# Mutations in a minibinder against a Zoogloeaceae nuclease

The binder covered a surface of the Zoogloeaceae nuclease, an SNase domain protein, where a helix lay beside several strands and arginines bordered a patch of hydrophobic side chains. Every structure and effect described here was computed, and none rests on a binding measurement.

Target sequence: MTGYAAAALFTLGSLQTSSAYELTGRIISIADGDTVTLLDANLQQHKIRLSGIDAPERRQPFGNRSRLHLGALVFGRQVTADCPKTDRYNRAVCRLEVDGVDANLAQIEAGMAWHYKDYAREQRAPDRRRYAQAEDEARQSRRGLWADRAPVAPWDFRKARKNTPR

The starting design, a helical minibinder of 76 residues: RDDEDKKEVLQVIRKYVRRLRELLKEEKNEKLRQILISAFLRELREFLDDFPDIFSRERLEEIFRKFKEGFKRDLR

The predicted pose of the binder on its target:
């Protein structure tokens, strides 16, 4: 009785305790290096913001490369999205996984996105530490955007555009 | 560096074409097939805007046209 019940409970508990909600489907659009559209089995579209990262804007240096890198990972592929919340813009805020690869983490590892500190408070502690470590390693190895002498964070780039006449 | 960027973009384009072909071999739902085809064609078009210096516009438009014509035949 004791040994067999533990195995069954472990399997069920793992799946249910790991996510606020989960989406599965195919990526059919890459807006930028941290925003995609998922098409589910009911043909409903979900706009997904990749949790814990902030990618360069399309007009920013490395913005097109960040988008290309994310597309190579996920475009046209079936993914699982672990989504702790929906934001005020009606985007699912999620960690994407494709074939066992955390796509959010892969963007940071390649120097295609920043670890986004405002989301770090809402990240699970193991993910927060992994993303921070990946960013540090990308910086030290000068990968992607870190090869730039003076990289501008996306949140600073957005502020500068806001203050610039159209 | 320019040659390396071109190789990387071409590899991603080839990857996308391969992904679509594999999907359409298995997917029989006509509405979903149309959504997938449109999504892939839109993404391939985005390469004109994202990497205008890597290949000529004429070459990308020709790839786009051949891709579209191939799938038109499959949809009839």
């Amino acid at each position: 009785m004791t040994g067999y019940a533990a195995a069954a409970l472990f399997t069920l508990g793992s799946l249910q305790t790991s996510s606020a909600y989960e989406l599965t489907g195919r990526i059919i659009s890459i807006a930028d290096g941290d925003t995609v559209t998922l098409l589910d089995a009911n043909l409903q579209q979900h706009k997904i913001r990749l949790s814990g990262i902030d990618a360069p804007e399309r007009r920013q240096p490395f913005g097109n490369r960040s988008r290309l890198h994310l597309g190579a990972l996920v475009f046209g592929r079936q993914v699982t999205a672990d989504c702790p919340k929906t934001d005020r813009y009606n985007r699912a805020v999620c960690r994407l996984e494709v074939d066992g690869v955390d796509a959010n983490l892969a963007q940071i590892e390649a120097g295609m996105a920043w670890h986004y500190k405002d989301y770090a408070r809402e990240q699970r502690a193991p993910d927060r530490r992994r993303y921070a470590q990946a960013e540090d390693e990308a910086r030290q190895s000068r990968r992607g955007l870190w090869a730039d002498r003076a990289p501008v964070a996306p949140w600073d780039f957005r502020k500068a555009r806001k203050n610039t006449p159209r | 560096r320019d040659d390396e960027d071109k190789k990387e973009v071409l590899q991603v384009i080839r990857k996308y074409v391969r992904r679509l072909r594999e999907l359409l071999k298995e997917e029989k739902n006509e509405k979903l097939r149309q959504i997938l085809i449109s999504a892939f064609l839109r993404e391939l078009r985005e390469f004109l805007d994202d990497f205008p210096d890597i290949f000529s516009r004429e070459r990308l438009e020709e790839i786009f046209r051949k891709f579209k014509e191939g799938f038109k035949r499959d949809l009839r």

The binder's first helix ran along the target helix from Arg65 to Phe75. Its second helix shared that face and reached across to target Ile28 and Leu43. Each variant was made from the incumbent, the best design up to that point. Mutated residues always belong to the binder, and their contact partners to the target.

1. V12L/E43F changed Val12 in the first helix, which rested on target Leu68, and Glu43 in the second, which formed a salt bridge with Arg67 and touched Phe75. The variant was predicted to bind far more weakly than the starting design. Leu12 still met Leu68 and Phe43 lay against Ile30, Arg67 and Leu68, but binder Tyr16 and Arg19 lost their hydrogen bonds to target Gly71. The added bulk may have unseated the first helix.

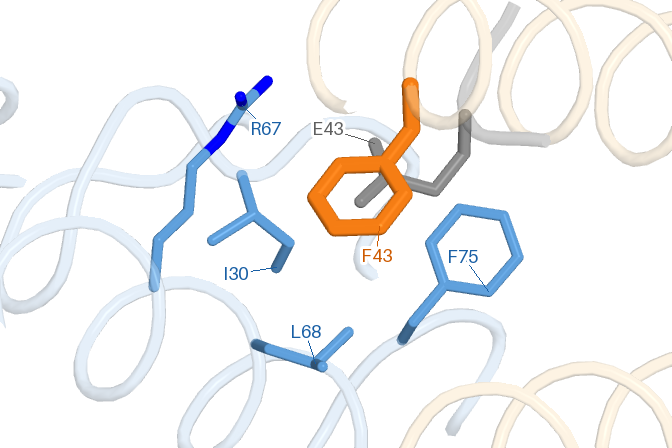
E43F is shown with the old side chain gray, the new one orange, and target Ile30, Arg67, Leu68 and Phe75 blue. Dashes in these pictures mark polar contacts in a single prediction; the text counts only contacts that most of the models share.

2. E43S/E46L replaced two second-helix glutamates, paired respectively with target Arg67 and Arg58. It came out far behind in the prediction. Ser43 touched Phe75 and Leu46 touched Arg67, with neither salt bridge left. Removing both acids beside these arginines was probably costly.

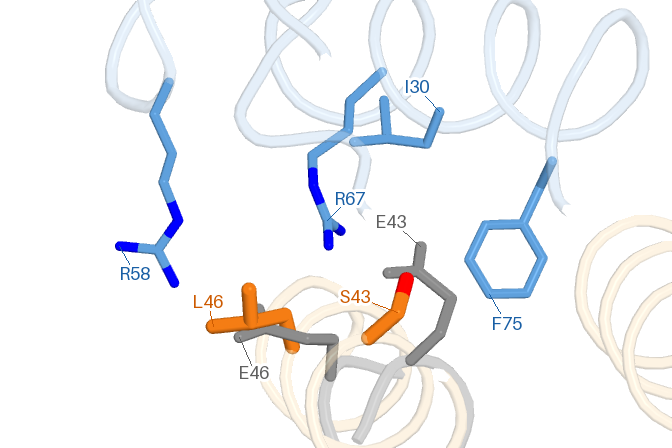
E43S and E46L are shown with target Ile30, Arg58, Arg67 and Phe75.

3. Y16R/L23I/L36T/E43D spanned both helices. Tyr16 had hydrogen-bonded to the Gly71 backbone and leaned on Phe75, Leu23 had met Arg26, Leu36 had grazed Arg26 and Ile28, and Glu43 had paired with Arg67. Predicted binding was much worse. Asp43 kept the salt bridge and added hydrogen bonds to Ser29 and Ile30, Ile23 stayed on Arg26, and Thr36 only brushed Leu39. Arg16 lost Gly71, a possible cause among four inseparable changes.

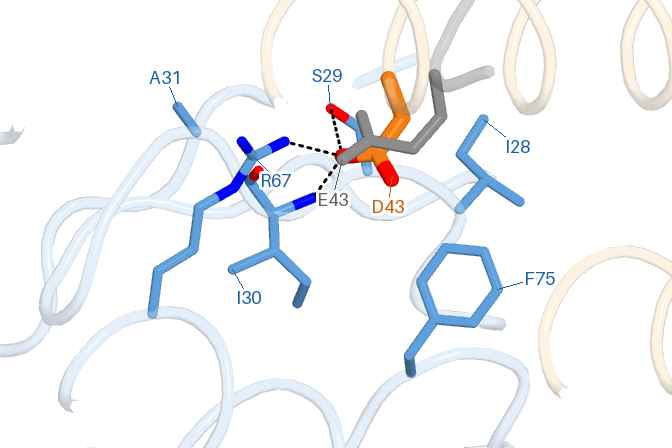
E43D appears near target Ser29, Ile30 and Arg67, with the old binder laid onto the new pose.

4. F40H/E43F altered Phe40, which lay on target Phe75 and Gly76, along with Arg67's partner Glu43. The pair was predicted to diminish binding. His40 kept only Phe75, Phe43 met Ile30, Arg67 and Phe75, and binder Glu46 lost its bridge to Arg58. A rigid ring at 43 may have fitted poorly, as in the first variant.

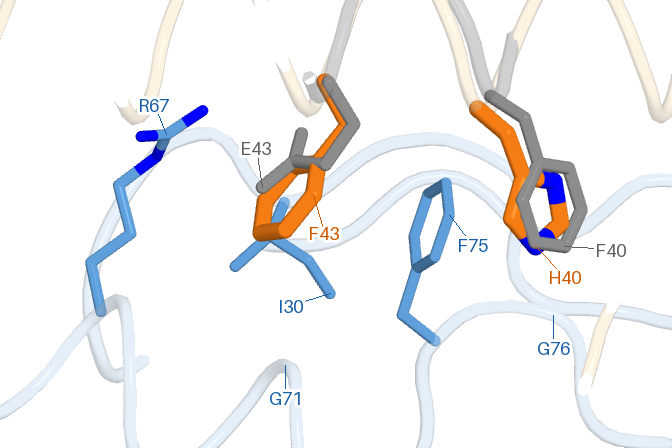
E43F and F40H are drawn with target Ile30, Arg67, Phe75 and Gly76.

5. E8M/Y16K/F40Y/F51M replaced Glu8, which bridged to target Arg65, Tyr16 and Phe40, both on Phe75, and Phe51, which covered Asn64, Arg65 and Leu68. This variant came out behind in the prediction. Tyr40 preserved the old contacts, but Met8, Lys16 and Met51 found no lasting partners. Thinner coverage of the target helix was the likely cost.

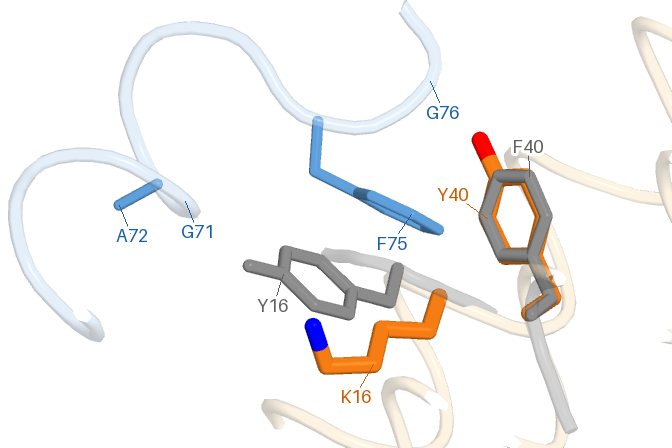
F40Y and Y16K are shown with target Gly71, Ala72, Phe75 and Gly76.

6. R19H/G70E changed Arg19, which hydrogen-bonded to the backbone of target Gly71, Ala72 and Phe75, and third-helix Gly70, which had no stable contact. The mutations were predicted to be harmful. His19 merely touched Arg77, and Glu70 stayed unengaged. Arginine can donate hydrogen bonds to several carbonyls at a helix end, which histidine was probably too short to do.

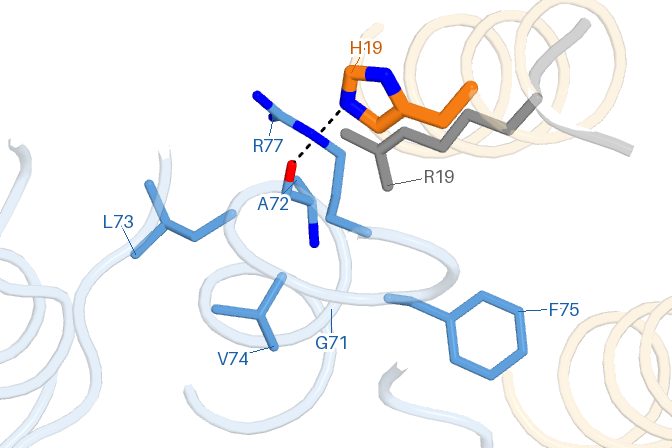
R19H is shown beside target Gly71, Ala72, Phe75 and Arg77.

7. V12A/A39I shrank the residue on target Leu68 and enlarged the second-helix residue on Ile28. Binding was predicted to be far weaker. Both kept their partners, although binder Lys31 left Leu43 and binder Tyr16 lost its hydrogen bond. The contacts did not readily explain so large a drop.

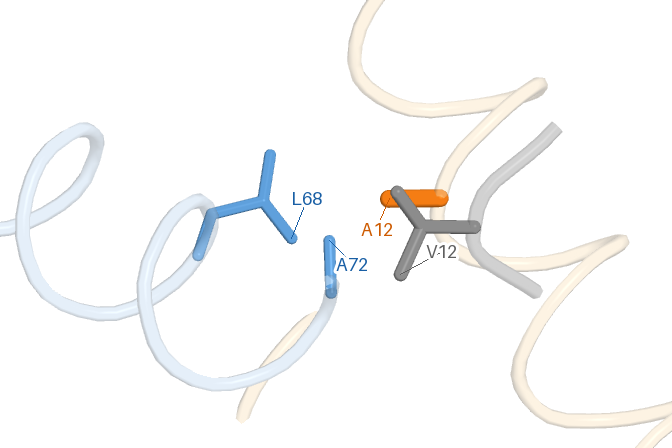
V12A appears with target Leu68 and Ala72.

8. Y16E/F47L exchanged two aromatics, Tyr16 on target Gly71 and Phe75, and Phe47 on Leu68. The variant was predicted to bind worse. Both new residues turned to Arg67, Glu16 through a salt bridge, while binder Arg19 lost its bonds to Gly71 and Ala72. The new charge pair apparently could not replace the hold on the helix end.

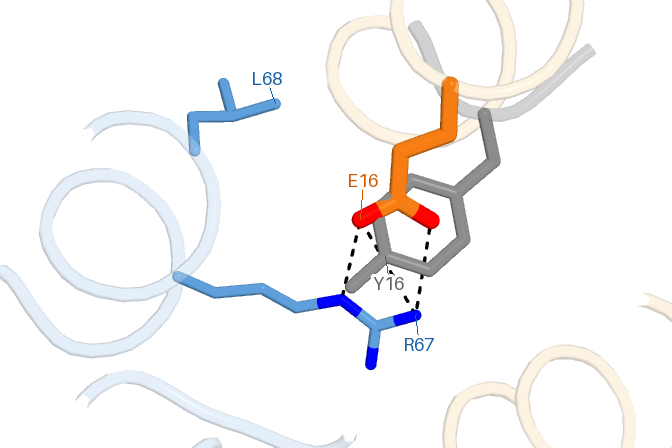
Y16E is drawn with target Arg67 and Leu68, the old binder superimposed on the new pose.

9. E8Y/R19E/E46D/D50Y altered Glu8 on target Arg65, the backbone-binding Arg19, Glu46 on Arg58, and Asp50, which bridged Arg58 and Arg67 and hydrogen-bonded to Asn64. The prediction put it far behind. Tyr8 touched Leu68, Glu19 paired with Arg77, Asp46 with Arg58 and Arg67, and Tyr50 lay on Arg58 and Asn64. The polar bonds lost at 19 and 50 may have outweighed the new pairings.

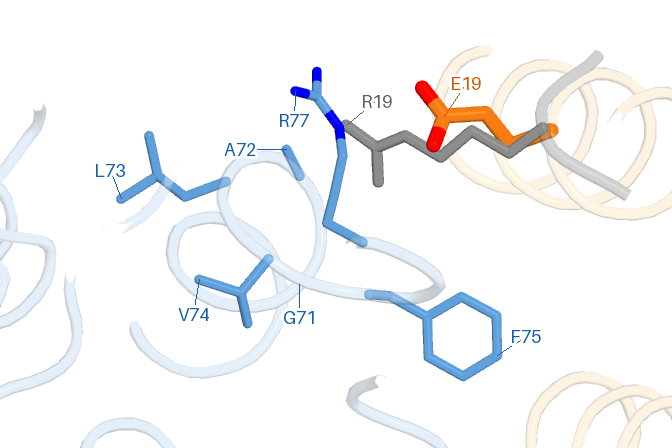
R19E is shown with target Gly71, Ala72, Phe75 and Arg77.

10. D5N/E8Y/V12I/Y16D rewrote the first helix, where Asp5 and Glu8 paired with target Arg65, Val12 met Leu68 and Tyr16 covered Gly71 and Phe75. It was predicted to diminish binding greatly. The binder shifted, with Asn5 free, Tyr8 hydrogen-bonded to Arg65, Ile12 on Leu68 and Asp16 bridged to Arg67. An acid at 16 may again have drawn the helix out of place.

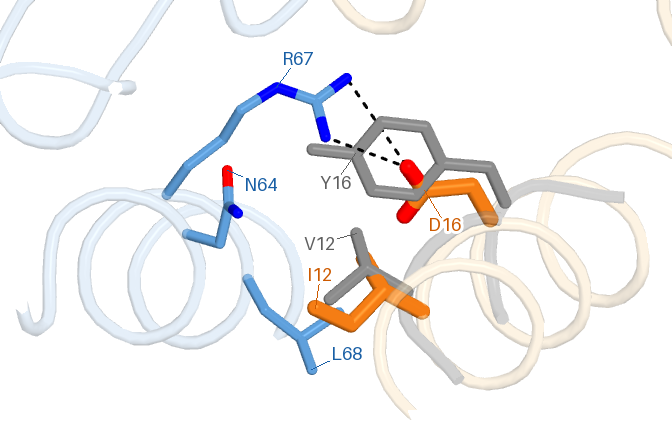
Y16D and V12I appear with target Asn64, Arg67 and Leu68, the old binder overlaid on the new pose.

11. R19I/F40Y/E43Q/F47E changed three residues around target Phe75, plus Phe47 on Leu68. Weaker binding was predicted. Tyr40 and Gln43 stayed on Phe75 and Glu47 on Leu68, but Ile19 had no steady partner, the pose moved, and the first helix lost its bridges to Arg65. Removing the Arg19 hydrogen bonds plausibly loosened that helix.

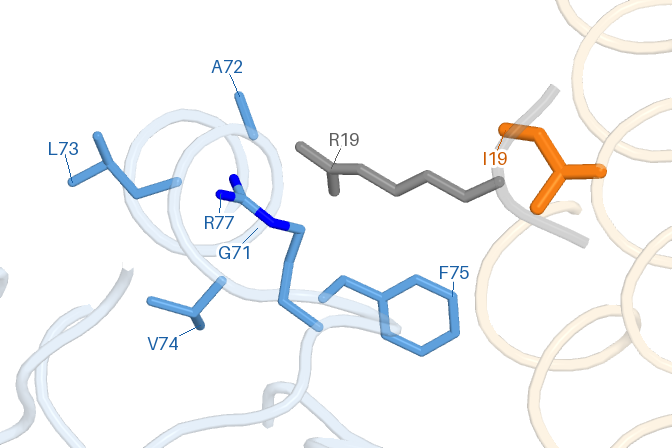
R19I is drawn beside target Gly71, Ala72, Phe75 and Arg77.

12. E8F/R19F put rings in place of Glu8, the partner of target Arg65, and Arg19 at the end of the target helix. The pair was predicted to be very harmful. Phe8 lay on Arg65 and Leu68, and Phe19 on Arg77. Nonpolar contact seemed a poor substitute for the backbone hydrogen bonds, though neither mutation was tested alone.

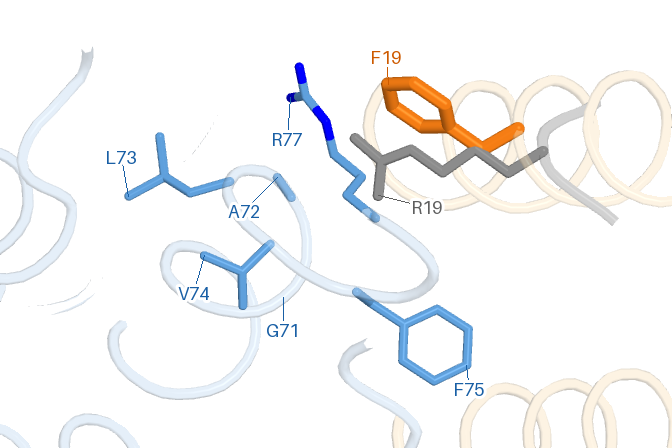
R19F is shown with target Gly71, Ala72, Phe75 and Arg77.

13. L32R/P52S changed second-helix Leu32, which only skimmed target Leu39 and Leu43, and Pro52, a loop residue without a steady partner. The variant was predicted to bind more tightly and became the incumbent, carrying both mutations forward. Arg32 lay along Leu43 and hydrogen-bonded to the Asp40 backbone, despite the nearby positive charge of target Arg26. That bond was a likely source of the gain, although Ser52, still out of contact, could have acted through the loop.

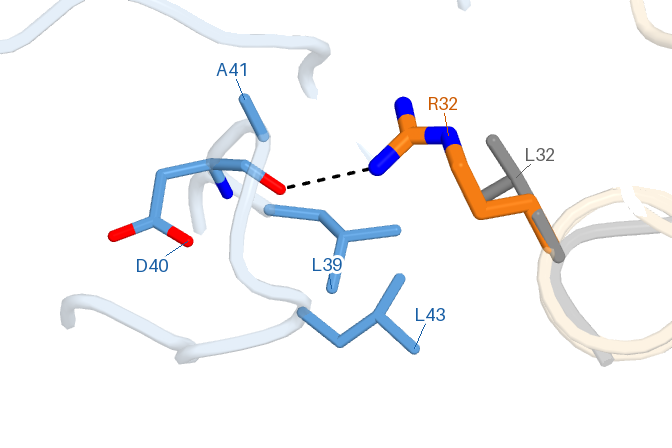
L32R appears with target Leu39, Asp40, Ala41 and Leu43.

14. L36F/F40M/E43M/F47Q ran along the second helix. Leu36 had grazed target Arg26 and Ile28, Phe40 had covered Phe75 and Gly76, Glu43 had met Ile30, Phe75 and Arg67, and Phe47 had rested on Leu68. The set was predicted to boost binding, and all four mutations joined the incumbent. Phe36 settled on Arg26, Ile28 and Leu39, Met43 on Ile30 and Phe75, and Gln47 on Leu68, while Met40 hardly reached Phe75. Binder Ile35 also gained Leu39. Fuller packing on the strands probably outweighed the salt bridges lost at binder positions 8 and 43, but no single mutation could be credited.

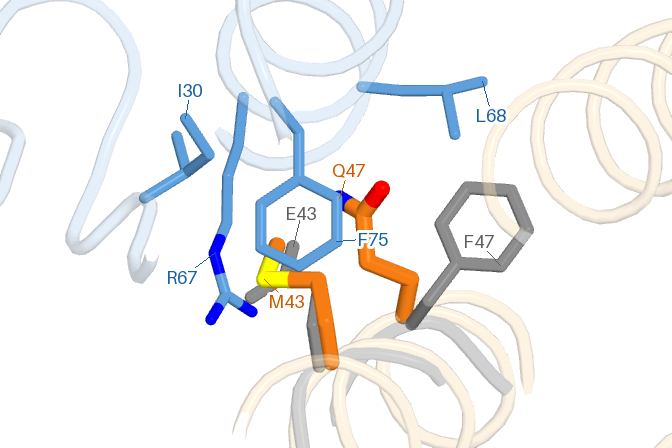
E43M and F47Q are shown with target Ile30, Arg67, Leu68 and Phe75.

15. V12L/D50E lengthened Val12, now on target Leu68 and Ala72, and Asp50, which engaged Arg58, Arg67 and Asn64. It came out far behind the incumbent in the prediction. Leu12 lost Ala72, and Glu50 kept both salt bridges but lost Asn64. One or both sites seemed to need an exact side-chain length.

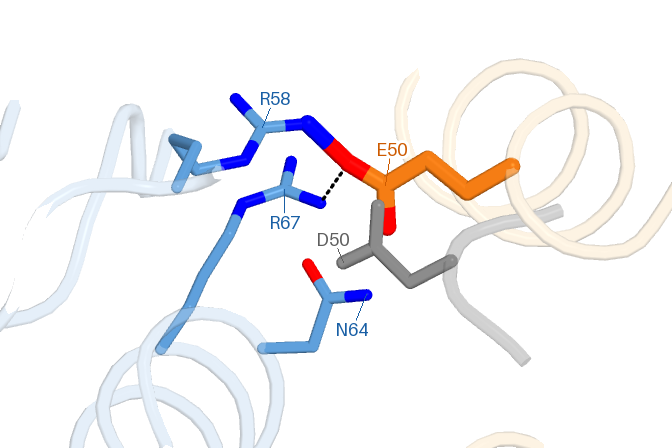
D50E is drawn with target Arg58, Asn64 and Arg67.

16. V12M/I35W/F36Y/Q47W enlarged Val12 and Gln47, both on target Leu68, and Ile35 and Phe36, both on Leu39. The variant was predicted to bind much worse. Met12 kept its partners, Trp35 added Ile28 and Gln45, and Trp47 added Arg67. However, Tyr36 lost Leu39 and binder Arg32 lost its bond to Asp40, suggesting that the larger residues crowded the existing fit.

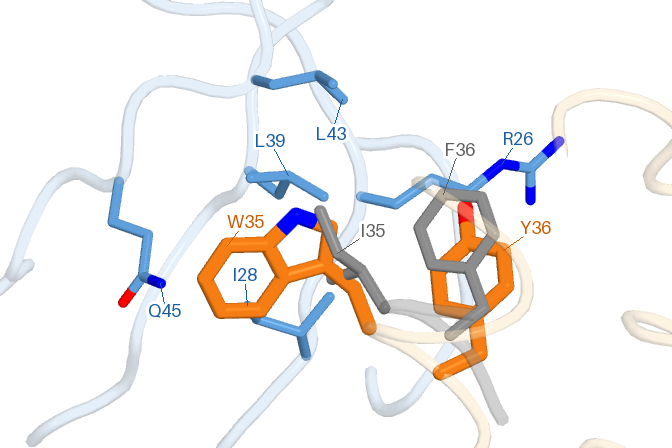
I35W and F36Y appear with target Arg26, Ile28, Leu39 and Gln45.

The best design overall was variant 14, which carried L32R/L36F/F40M/E43M/F47Q/P52S. It was predicted to bind better than the start, with a confidently modelled interface.

Final sequence: RDDEDKKEVLQVIRKYVRRLRELLKEEKNEKRRQIFISAMLRMLREQLDDFSDIFSRERLEEIFRKFKEGFKRDLR

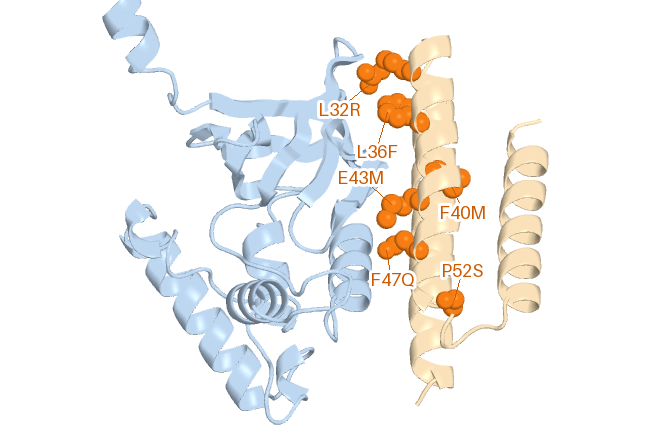
The whole final complex is shown with the target pale blue, the binder pale orange, and side chains that differ from the start as orange spheres.

Along the target helix, the predictions favored a binder with a compact valine at 12 against Leu68 and Ala72, a tyrosine at 16 over Gly71 and Phe75, and an arginine at 19 bonding to the backbone at the helix end. They also favored a short acid at 50 among target Arg58, Asn64 and Arg67, with binder Asp5, Glu46 and Phe51 retained in support. Every variant that changed position 12, 16, 19 or 50 fell behind, though always alongside other mutations.

Toward the strands, the predictions favored an arginine at 32 reaching the target Asp40 backbone, a phenylalanine at 36 on Arg26, Ile28 and Leu39, and a flexible methionine at 43 on Ile30 and Phe75. In that setting, positions 40 and 47 did not need to be aromatic. The computed results argued against resizing 12, placing a charge at 16 or a ring at 43, loading the second helix with tryptophans, and trading the backbone hydrogen bonds of binder Arg19 for a salt bridge or nonpolar contact.